Engineer: The target is a bacterial sporulation protein, possibly just one domain of it: MNNCFTQTVSEICGLEATTLITGYKYSVYNGHAVVVEGHKGIAVYNDCNVCFSLKKGKLAVKGSSLSVRCLEKDFAVIVGNIASVAVDNG

The starting binder is a nanobody, numbered sequentially along its chain: QVKLEESGGGLVQAGGSLRLSCAASGRTSSISNMGWFRQTPGKERELVAAIFLSDGSPHYADSVKGRFTISRDNAKSTVYLQMNSLKPEDTAVYYCAAMEKYGPFDYWGPGTQVTVSS

Structure prediction before any mutation:
Amino acid sequence: MNNCFTQTVSEICGLEATTLITGYKYSVYNGHAVVVEGHKGIAVYNDCNVCFSLKKGKLAVKGSSLSVRCLEKDFAVIVGNIASVAVDNG
Amino acid sequence: QVKLEESGGGLVQAGGSLRLSCAASGRTSSISNMGWFRQTPGKERELVAAIFLSDGSPHYADSVKGRFTISRDNAKSTVYLQMNSLKPEDTAVYYCAAMEKYGPFDYWGPGTQVTVSS
Repeated sequence: MNNCFTQTVSEICGLEATTLITGYKYSVYNGHAVVVEGHKGIAVYNDCNVCFSLKKGKLAVKGSSLSVRCLEKDFAVIVGNIASVAVDNG
Repeated sequence: QVKLEESGGGLVQAGGSLRLSCAASGRTSSISNMGWFRQTPGKERELVAAIFLSDGSPHYADSVKGRFTISRDNAKSTVYLQMNSLKPEDTAVYYCAAMEKYGPFDYWGPGTQVTVSS
């Protein structure tokens, strides 16, 4: 494990740094699932494109056989064959 | 299971308003979100709006933001779609849909036609 990388992320992801840097975050699991936190709602949803609004910009999850399996105010889980996750900062 | 029934569709002039209702019945306690999709001939169904029933948080497609409002009743068994400033492009069959907490949108109503004329 690279302690320099871990230490840098810890310094940036301190309480206020985390707030400033990550108004949203996403995690991709084995090309089959995306967990999104901090979204401002679904803007597009079909079997190849699930797009979320962010405070600034959009987050697009693209692939095939996509479905949203959990959808809450600022949390979501998308499953399917994930081809890409892209952020458009607006 | 869960049964969904829409009402409120019809014909309206451009610039006008309609309010759609969707009542859920059956085993509704596991439903986490309800909402509306629409479909025109030759196209896939697309999300219009959805609401998280626990706290009322809404989701809107970009094409309807600022014009449509989704809401729920206190019993969380009925959702409404207030459609204002309607455009001919909003013409479609509108389907009520519901999802369980860990499932996709698996429950669908029969649909109600909305036609917006110039």

How does it sit?

Analyst: All structures and binding effects here are computed, not measured. In CDR3, Met99, Gly103 and Pro104 meet the target strand around Arg69, while Phe105 joins framework Phe37 and Leu47 against target Tyr45. CDR1 Asn33 hydrogen-bonds to target Leu71's backbone. In CDR2, Phe52 rests on target Glu72, Ser57 on Lys73, and His59 bonds to Ile42's backbone. Framework Asp62 forms a salt bridge with target Lys58.

Engineer: Each mutant changes the parent, the best binder so far. What about histidine 59 to asparagine, glutamate 100 to isoleucine and glycine 103 to alanine?

Analyst: That mutant is predicted to bind far worse, with no reliable placement. His59 and Gly103 both bonded to the target's backbone, whereas Glu100 had no steady contact. The changes can't be judged separately.

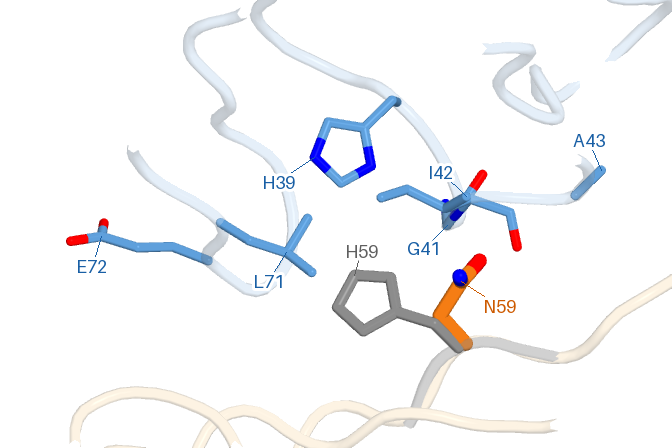
Histidine 59 to asparagine on the parent's pose near target Ile42 and Leu71, with the old side chain gray, the new orange and target residues blue. The close-ups each come from a single predicted structure, whose polar contacts are dashed; some don't hold up in repeat predictions, and the text doesn't count them.

Engineer: Phenylalanine 52 to tyrosine, glycine 103 to isoleucine and phenylalanine 105 to serine?

Analyst: It ranks far lower, and its position is uncertain. Serine removes the ring that lay on target Tyr45, and branched isoleucine may crowd the approach to Arg69.

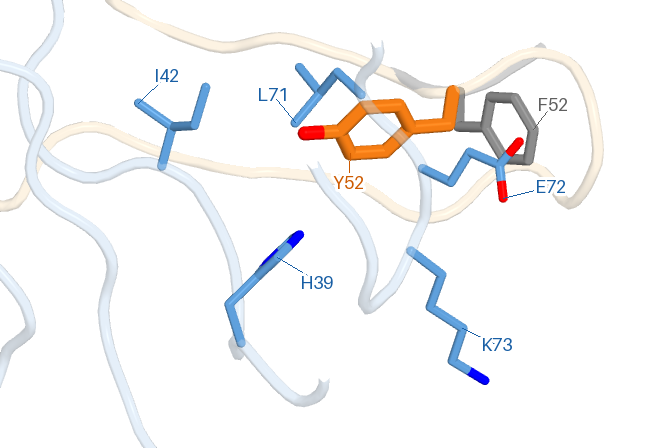
Phenylalanine 52 to tyrosine on the parent's pose near target Glu72.

Engineer: Tyrosine 102 to serine with glycine 103 to arginine?

Analyst: Expected to hurt badly, leaving no trustworthy pose. Tyr102 only grazed target Arg69, but Gly103 bonded to its backbone. Replacing both may reshape the loop.

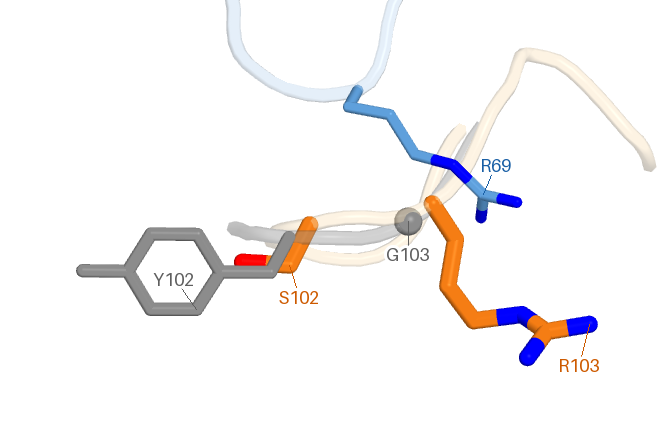
Glycine 103 to arginine and tyrosine 102 to serine beside target Arg69.

Engineer: Asparagine 33 to isoleucine and proline 104 to serine?

Analyst: Predicted binding is much worse, and docking is unsettled. Isoleucine's side chain can't hydrogen-bond to target Leu71, and serine lacks the rigid ring that rested on Arg69.

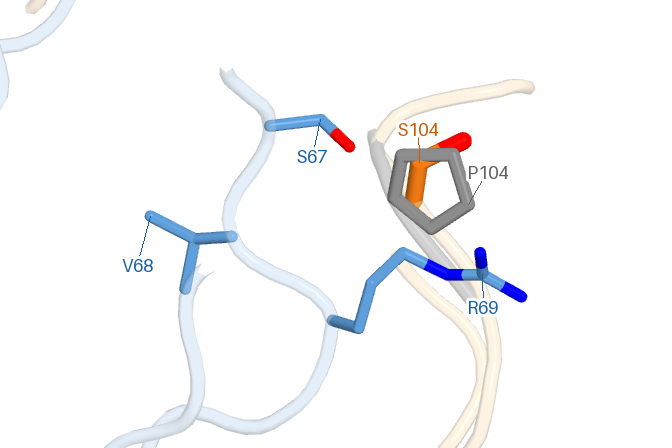
Proline 104 to serine on the parent's pose near target Arg69.

Engineer: Glutamate 100 to aspartate, tyrosine 102 to serine and phenylalanine 105 to tryptophan?

Analyst: This ranks far lower, without a dependable pose. Of these positions, only 105 packed firmly, on target Tyr45. Tryptophan may be too large there, though either other change could matter.

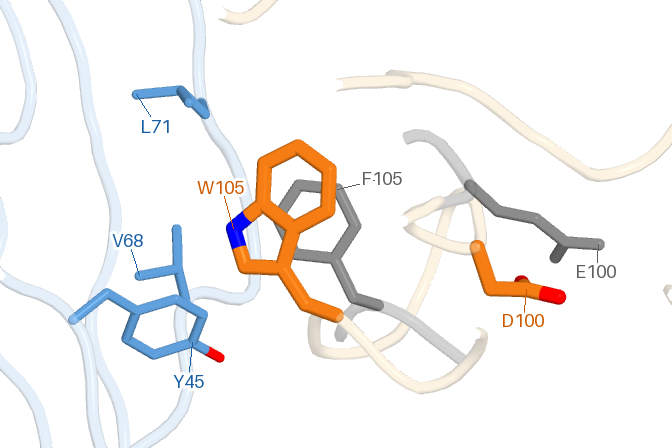
Phenylalanine 105 to tryptophan and glutamate 100 to aspartate, with target Tyr45, Val68 and Leu71.

Engineer: Aspartate 55 to glycine and glutamate 100 to tryptophan?

Analyst: The pair is expected to hurt greatly, and no clear arrangement emerges. Asp55 just brushed target Lys73 and Glu100 had no steady partner, so the contacts don't explain it.

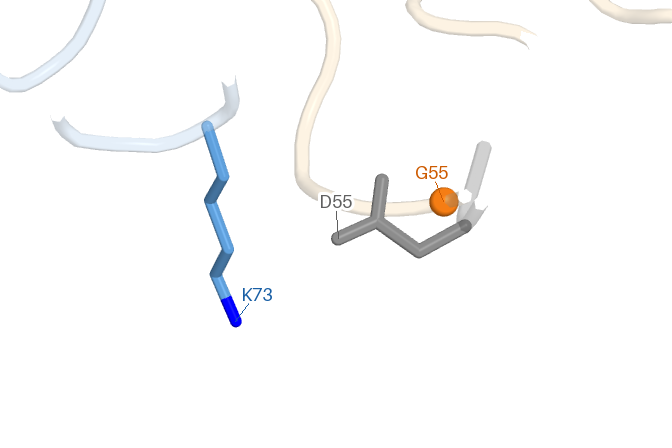
Aspartate 55 to glycine on the parent's pose near target Lys73.

Engineer: Asparagine 33 and phenylalanine 52 both to glutamate, plus proline 104 to phenylalanine?

Analyst: Much worse binding is predicted, with the placement in doubt. Glutamate at 52 could repel target Glu72, and at 33 it can't normally donate a hydrogen bond to Leu71.

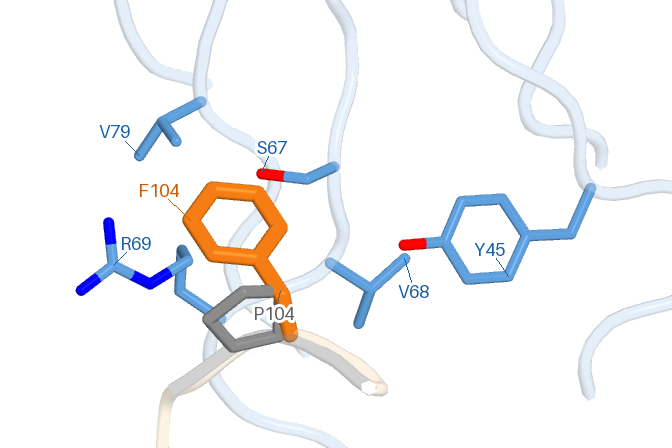
Proline 104 to phenylalanine on the parent's pose near target Ser67, Val68 and Arg69.

Engineer: Asparagine 33 to threonine, tyrosine 102 to methionine and proline 104 to arginine?

Analyst: It ranks well below the parent, with no reliable pose. Threonine may not reach target Leu71, and arginine puts positive charge where proline touched Arg69.

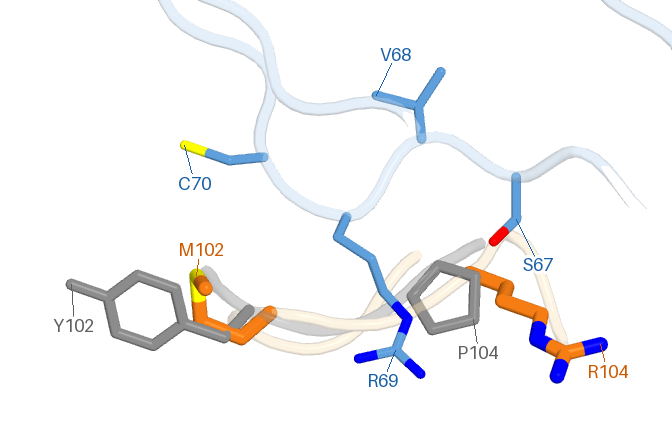
Proline 104 to arginine and tyrosine 102 to methionine near target Arg69 and Cys70.

Engineer: Methionine 99 to lysine and tyrosine 102 to tryptophan?

Analyst: This is predicted to bind better and becomes the parent. Met99 lay across target Arg69, Cys70 and Leu71; Lys99 packs on Arg69 and hydrogen-bonds to its backbone. Trp102 makes a backbone-to-backbone bond with Arg69 and covers target Cys70 and Val77, where tyrosine hardly touched anything. Binder Lys65 also no longer sits near the like-charged target Lys58. Bonding along the strand and burying nonpolar surface plausibly help, but neither change is isolated.

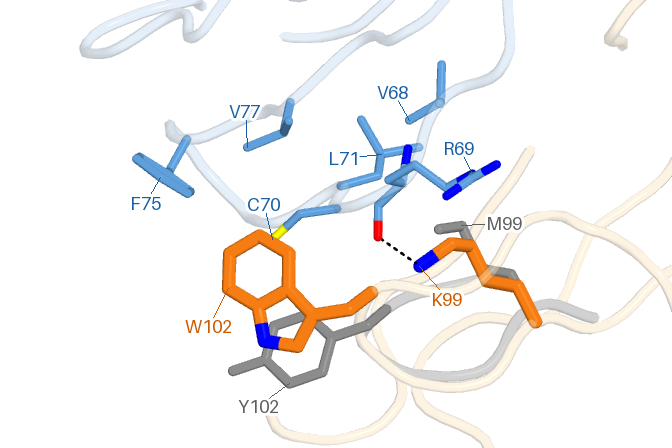
Methionine 99 to lysine and tyrosine 102 to tryptophan, with target Arg69, Cys70 and Val77.

Engineer: From there, lysine 99 to leucine and tryptophan 102 to asparagine?

Analyst: The mutant ranks far lower and can't be placed with confidence. Leucine lacks the amine to bond with target Arg69's backbone, and small, polar asparagine is probably poor cover for Cys70 and Val77.

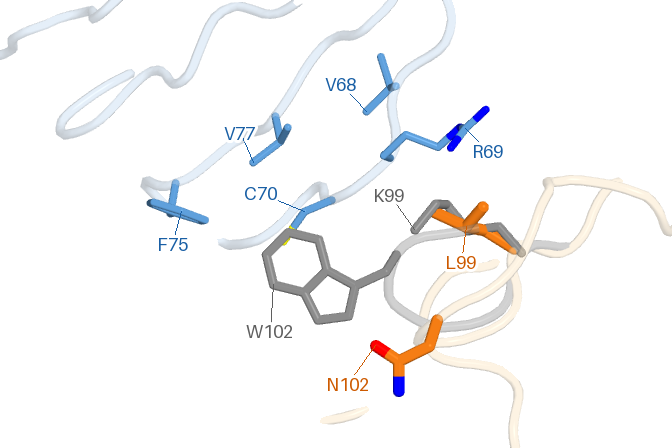
Lysine 99 to leucine and tryptophan 102 to asparagine on the parent's pose near target Arg69 and Cys70.

Engineer: Proline 104 to leucine and phenylalanine 105 to tyrosine?

Analyst: Expect them to hurt substantially; the pose is uncertain. Both add bulk, beside target Arg69 and Tyr45 respectively, where room may be limited.

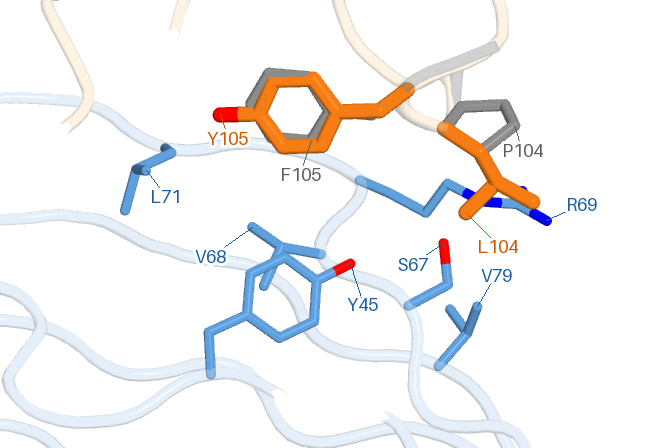
Proline 104 to leucine and phenylalanine 105 to tyrosine on the parent's pose near target Tyr45 and Arg69.

Engineer: Asparagine 33 to serine and serine 57 to glycine?

Analyst: Predicted to bind far worse, without a settled position. Serine may be too short to bond with target Leu71, and glycine has no side chain to lay on Lys73.

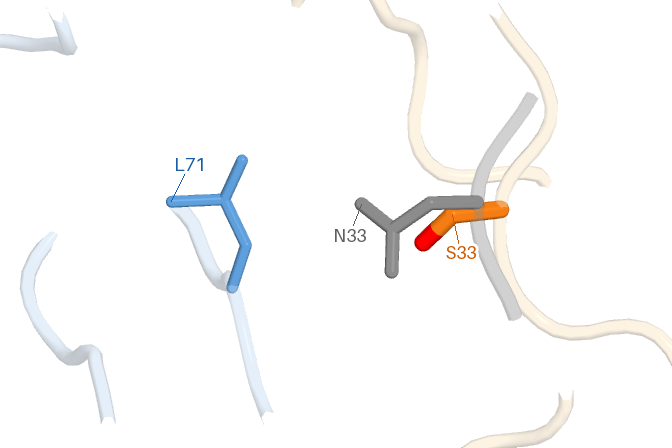
Asparagine 33 to serine beside target Leu71.

Engineer: Serine 57 to tryptophan, glycine 103 to serine and proline 104 to alanine?

Analyst: That ranks higher, so all three carry forward. Trp57 packs on target Lys73 as serine did, perhaps covering more of its hydrocarbon stem. Position 103 only skims target Val68 and Arg69, before and after. Ala104 touches Arg69 more lightly than proline, and binder His59 loses its bond to target Ile42, so the contacts don't readily explain the gain.

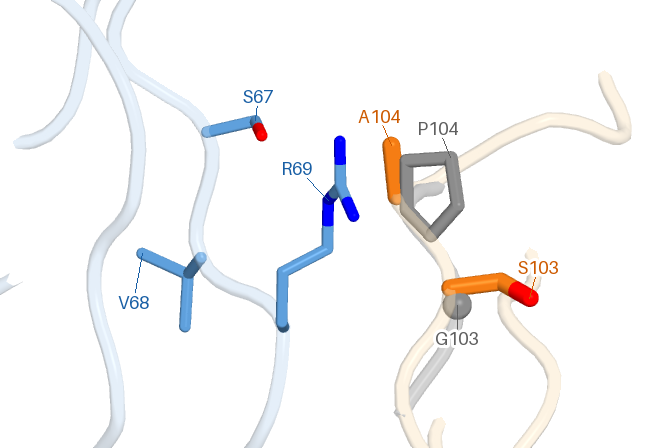
Proline 104 to alanine and glycine 103 to serine near target Ser67, Val68 and Arg69.

Engineer: Tryptophan 57 to aspartate and serine 103 to alanine?

Analyst: It is predicted to bind much worse. Asp57 still touches target Lys73, Ala103 gains a backbone bond with Arg69, and binder Asp55 gains a salt bridge to Lys73. But His59 stops packing on target Ile42 and Leu71, and framework Glu44 loses its bond to target Asp47. The new polar contacts apparently don't compensate.

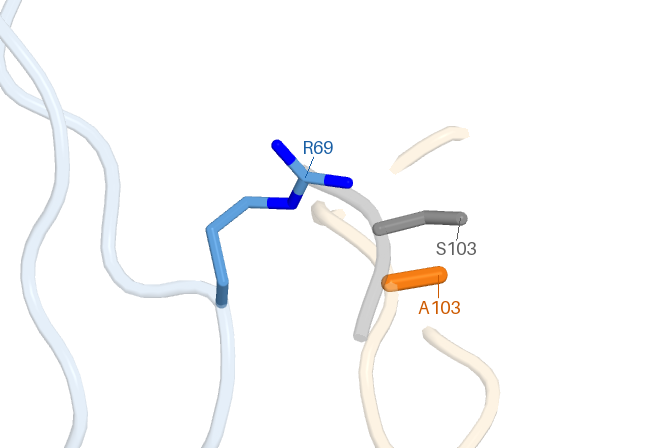
Serine 103 to alanine beside target Arg69.

Engineer: Histidine 59 to asparagine and serine 103 to lysine?

Analyst: These are expected to help, giving a new parent. His59 bonded to target Glu72's backbone; Asn59 bonds to Ile42's instead, keeps packing on Ile42 and Leu71, and adds Gly41. Trp57 spreads onto target His39, Gly41 and Leu71, while Lys103 merely grazes Val68 and Arg69. That suggests a closer CDR2 fit, without proving it. Asn59 also appeared in the first mutant, so its companions evidently matter.

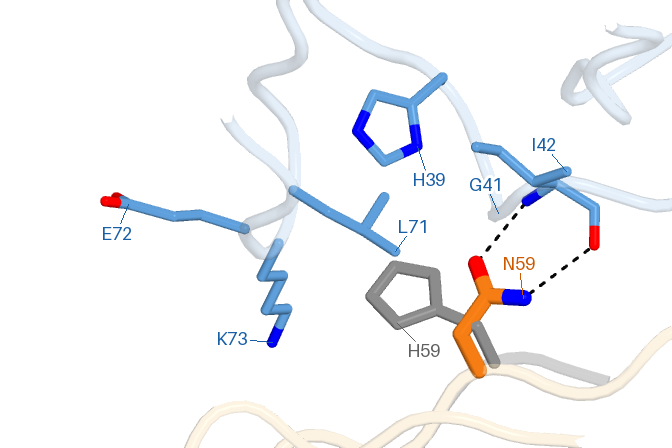
Histidine 59 to asparagine near target Gly41, Ile42 and Leu71.

Engineer: Lysine 103 to methionine, alanine 104 to valine and phenylalanine 105 to asparagine?

Analyst: It ranks far lower, with no credible pose. Positions 103 and 104 made only light contact, so losing the ring against target Tyr45 is a plausible cause.

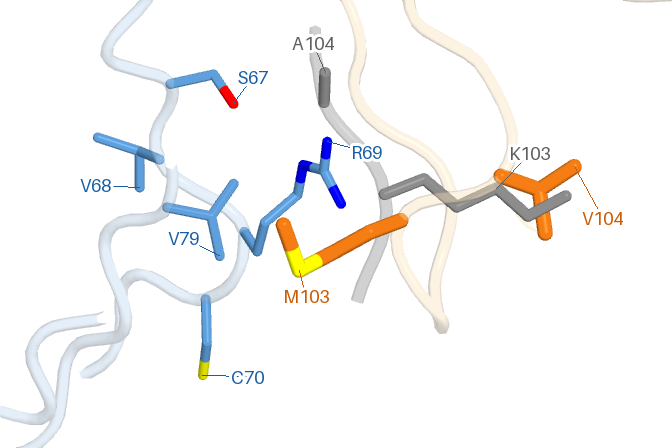
Lysine 103 to methionine and alanine 104 to valine on the parent's pose near target Val68 and Arg69.

Engineer: Tryptophan 57 to arginine, lysine 103 to glycine and alanine 104 to tyrosine?

Analyst: Predicted binding is far worse, and the placement unreliable. Arginine replaces a broad ring with positive charge beside target Lys73, and tyrosine may crowd the strand at Ser67 to Arg69.

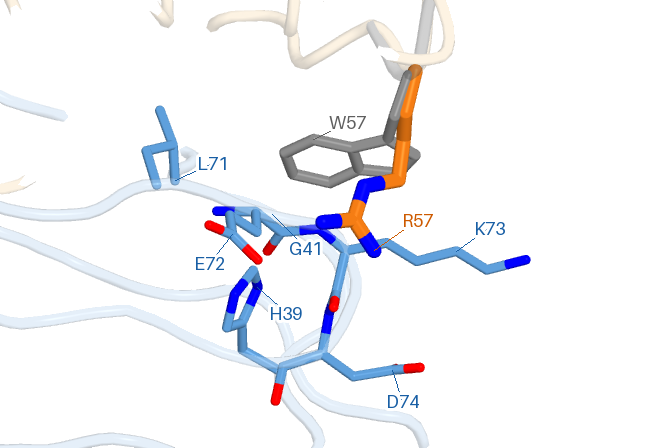
Tryptophan 57 to arginine on the parent's pose near target His39, Leu71 and Lys73.

Engineer: Which design is best overall?

Analyst: The one with Trp57, Asn59, Lys99, Trp102, Lys103 and Ala104. It ranks far above the start, with a confidently predicted interface: QVKLEESGGGLVQAGGSLRLSCAASGRTSSISNMGWFRQTPGKERELVAAIFLSDGWPNYADSVKGRFTISRDNAKSTVYLQMNSLKPEDTAVYYCAAKEKWKAFDYWGPGTQVTVSS

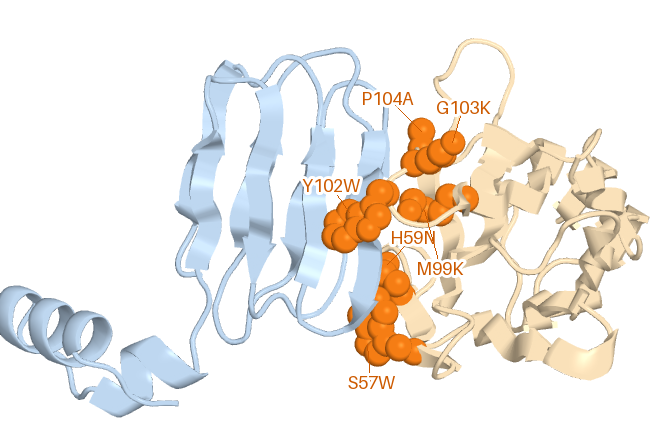
The final complex, target pale blue and binder pale orange, with side chains that differ from the start as orange spheres.

Engineer: What does this target want from a binder?

Analyst: The predictions favor hydrogen bonds to its backbone, flanked by aromatic packing. Asn33 bonds to target Leu71, Asn59 to Ile42, and Lys99 and Trp102 to Arg69. Large rings suit 57, across target His39, Gly41 and Leu71 to Lys73, and 102, now over Cys70 and Phe75. Keep Phe52 on target Glu72, Phe37, Leu47 and Phe105 around Tyr45, and Asp62 paired with Lys58.

They disfavor charge at 57, bulk at 104, small polar residues at 102, and replacing Asn33 or Phe105. Every mutant altering Glu100 also ranks far lower, despite its lack of steady contact. Since changes always come in groups, these preferences are inferences.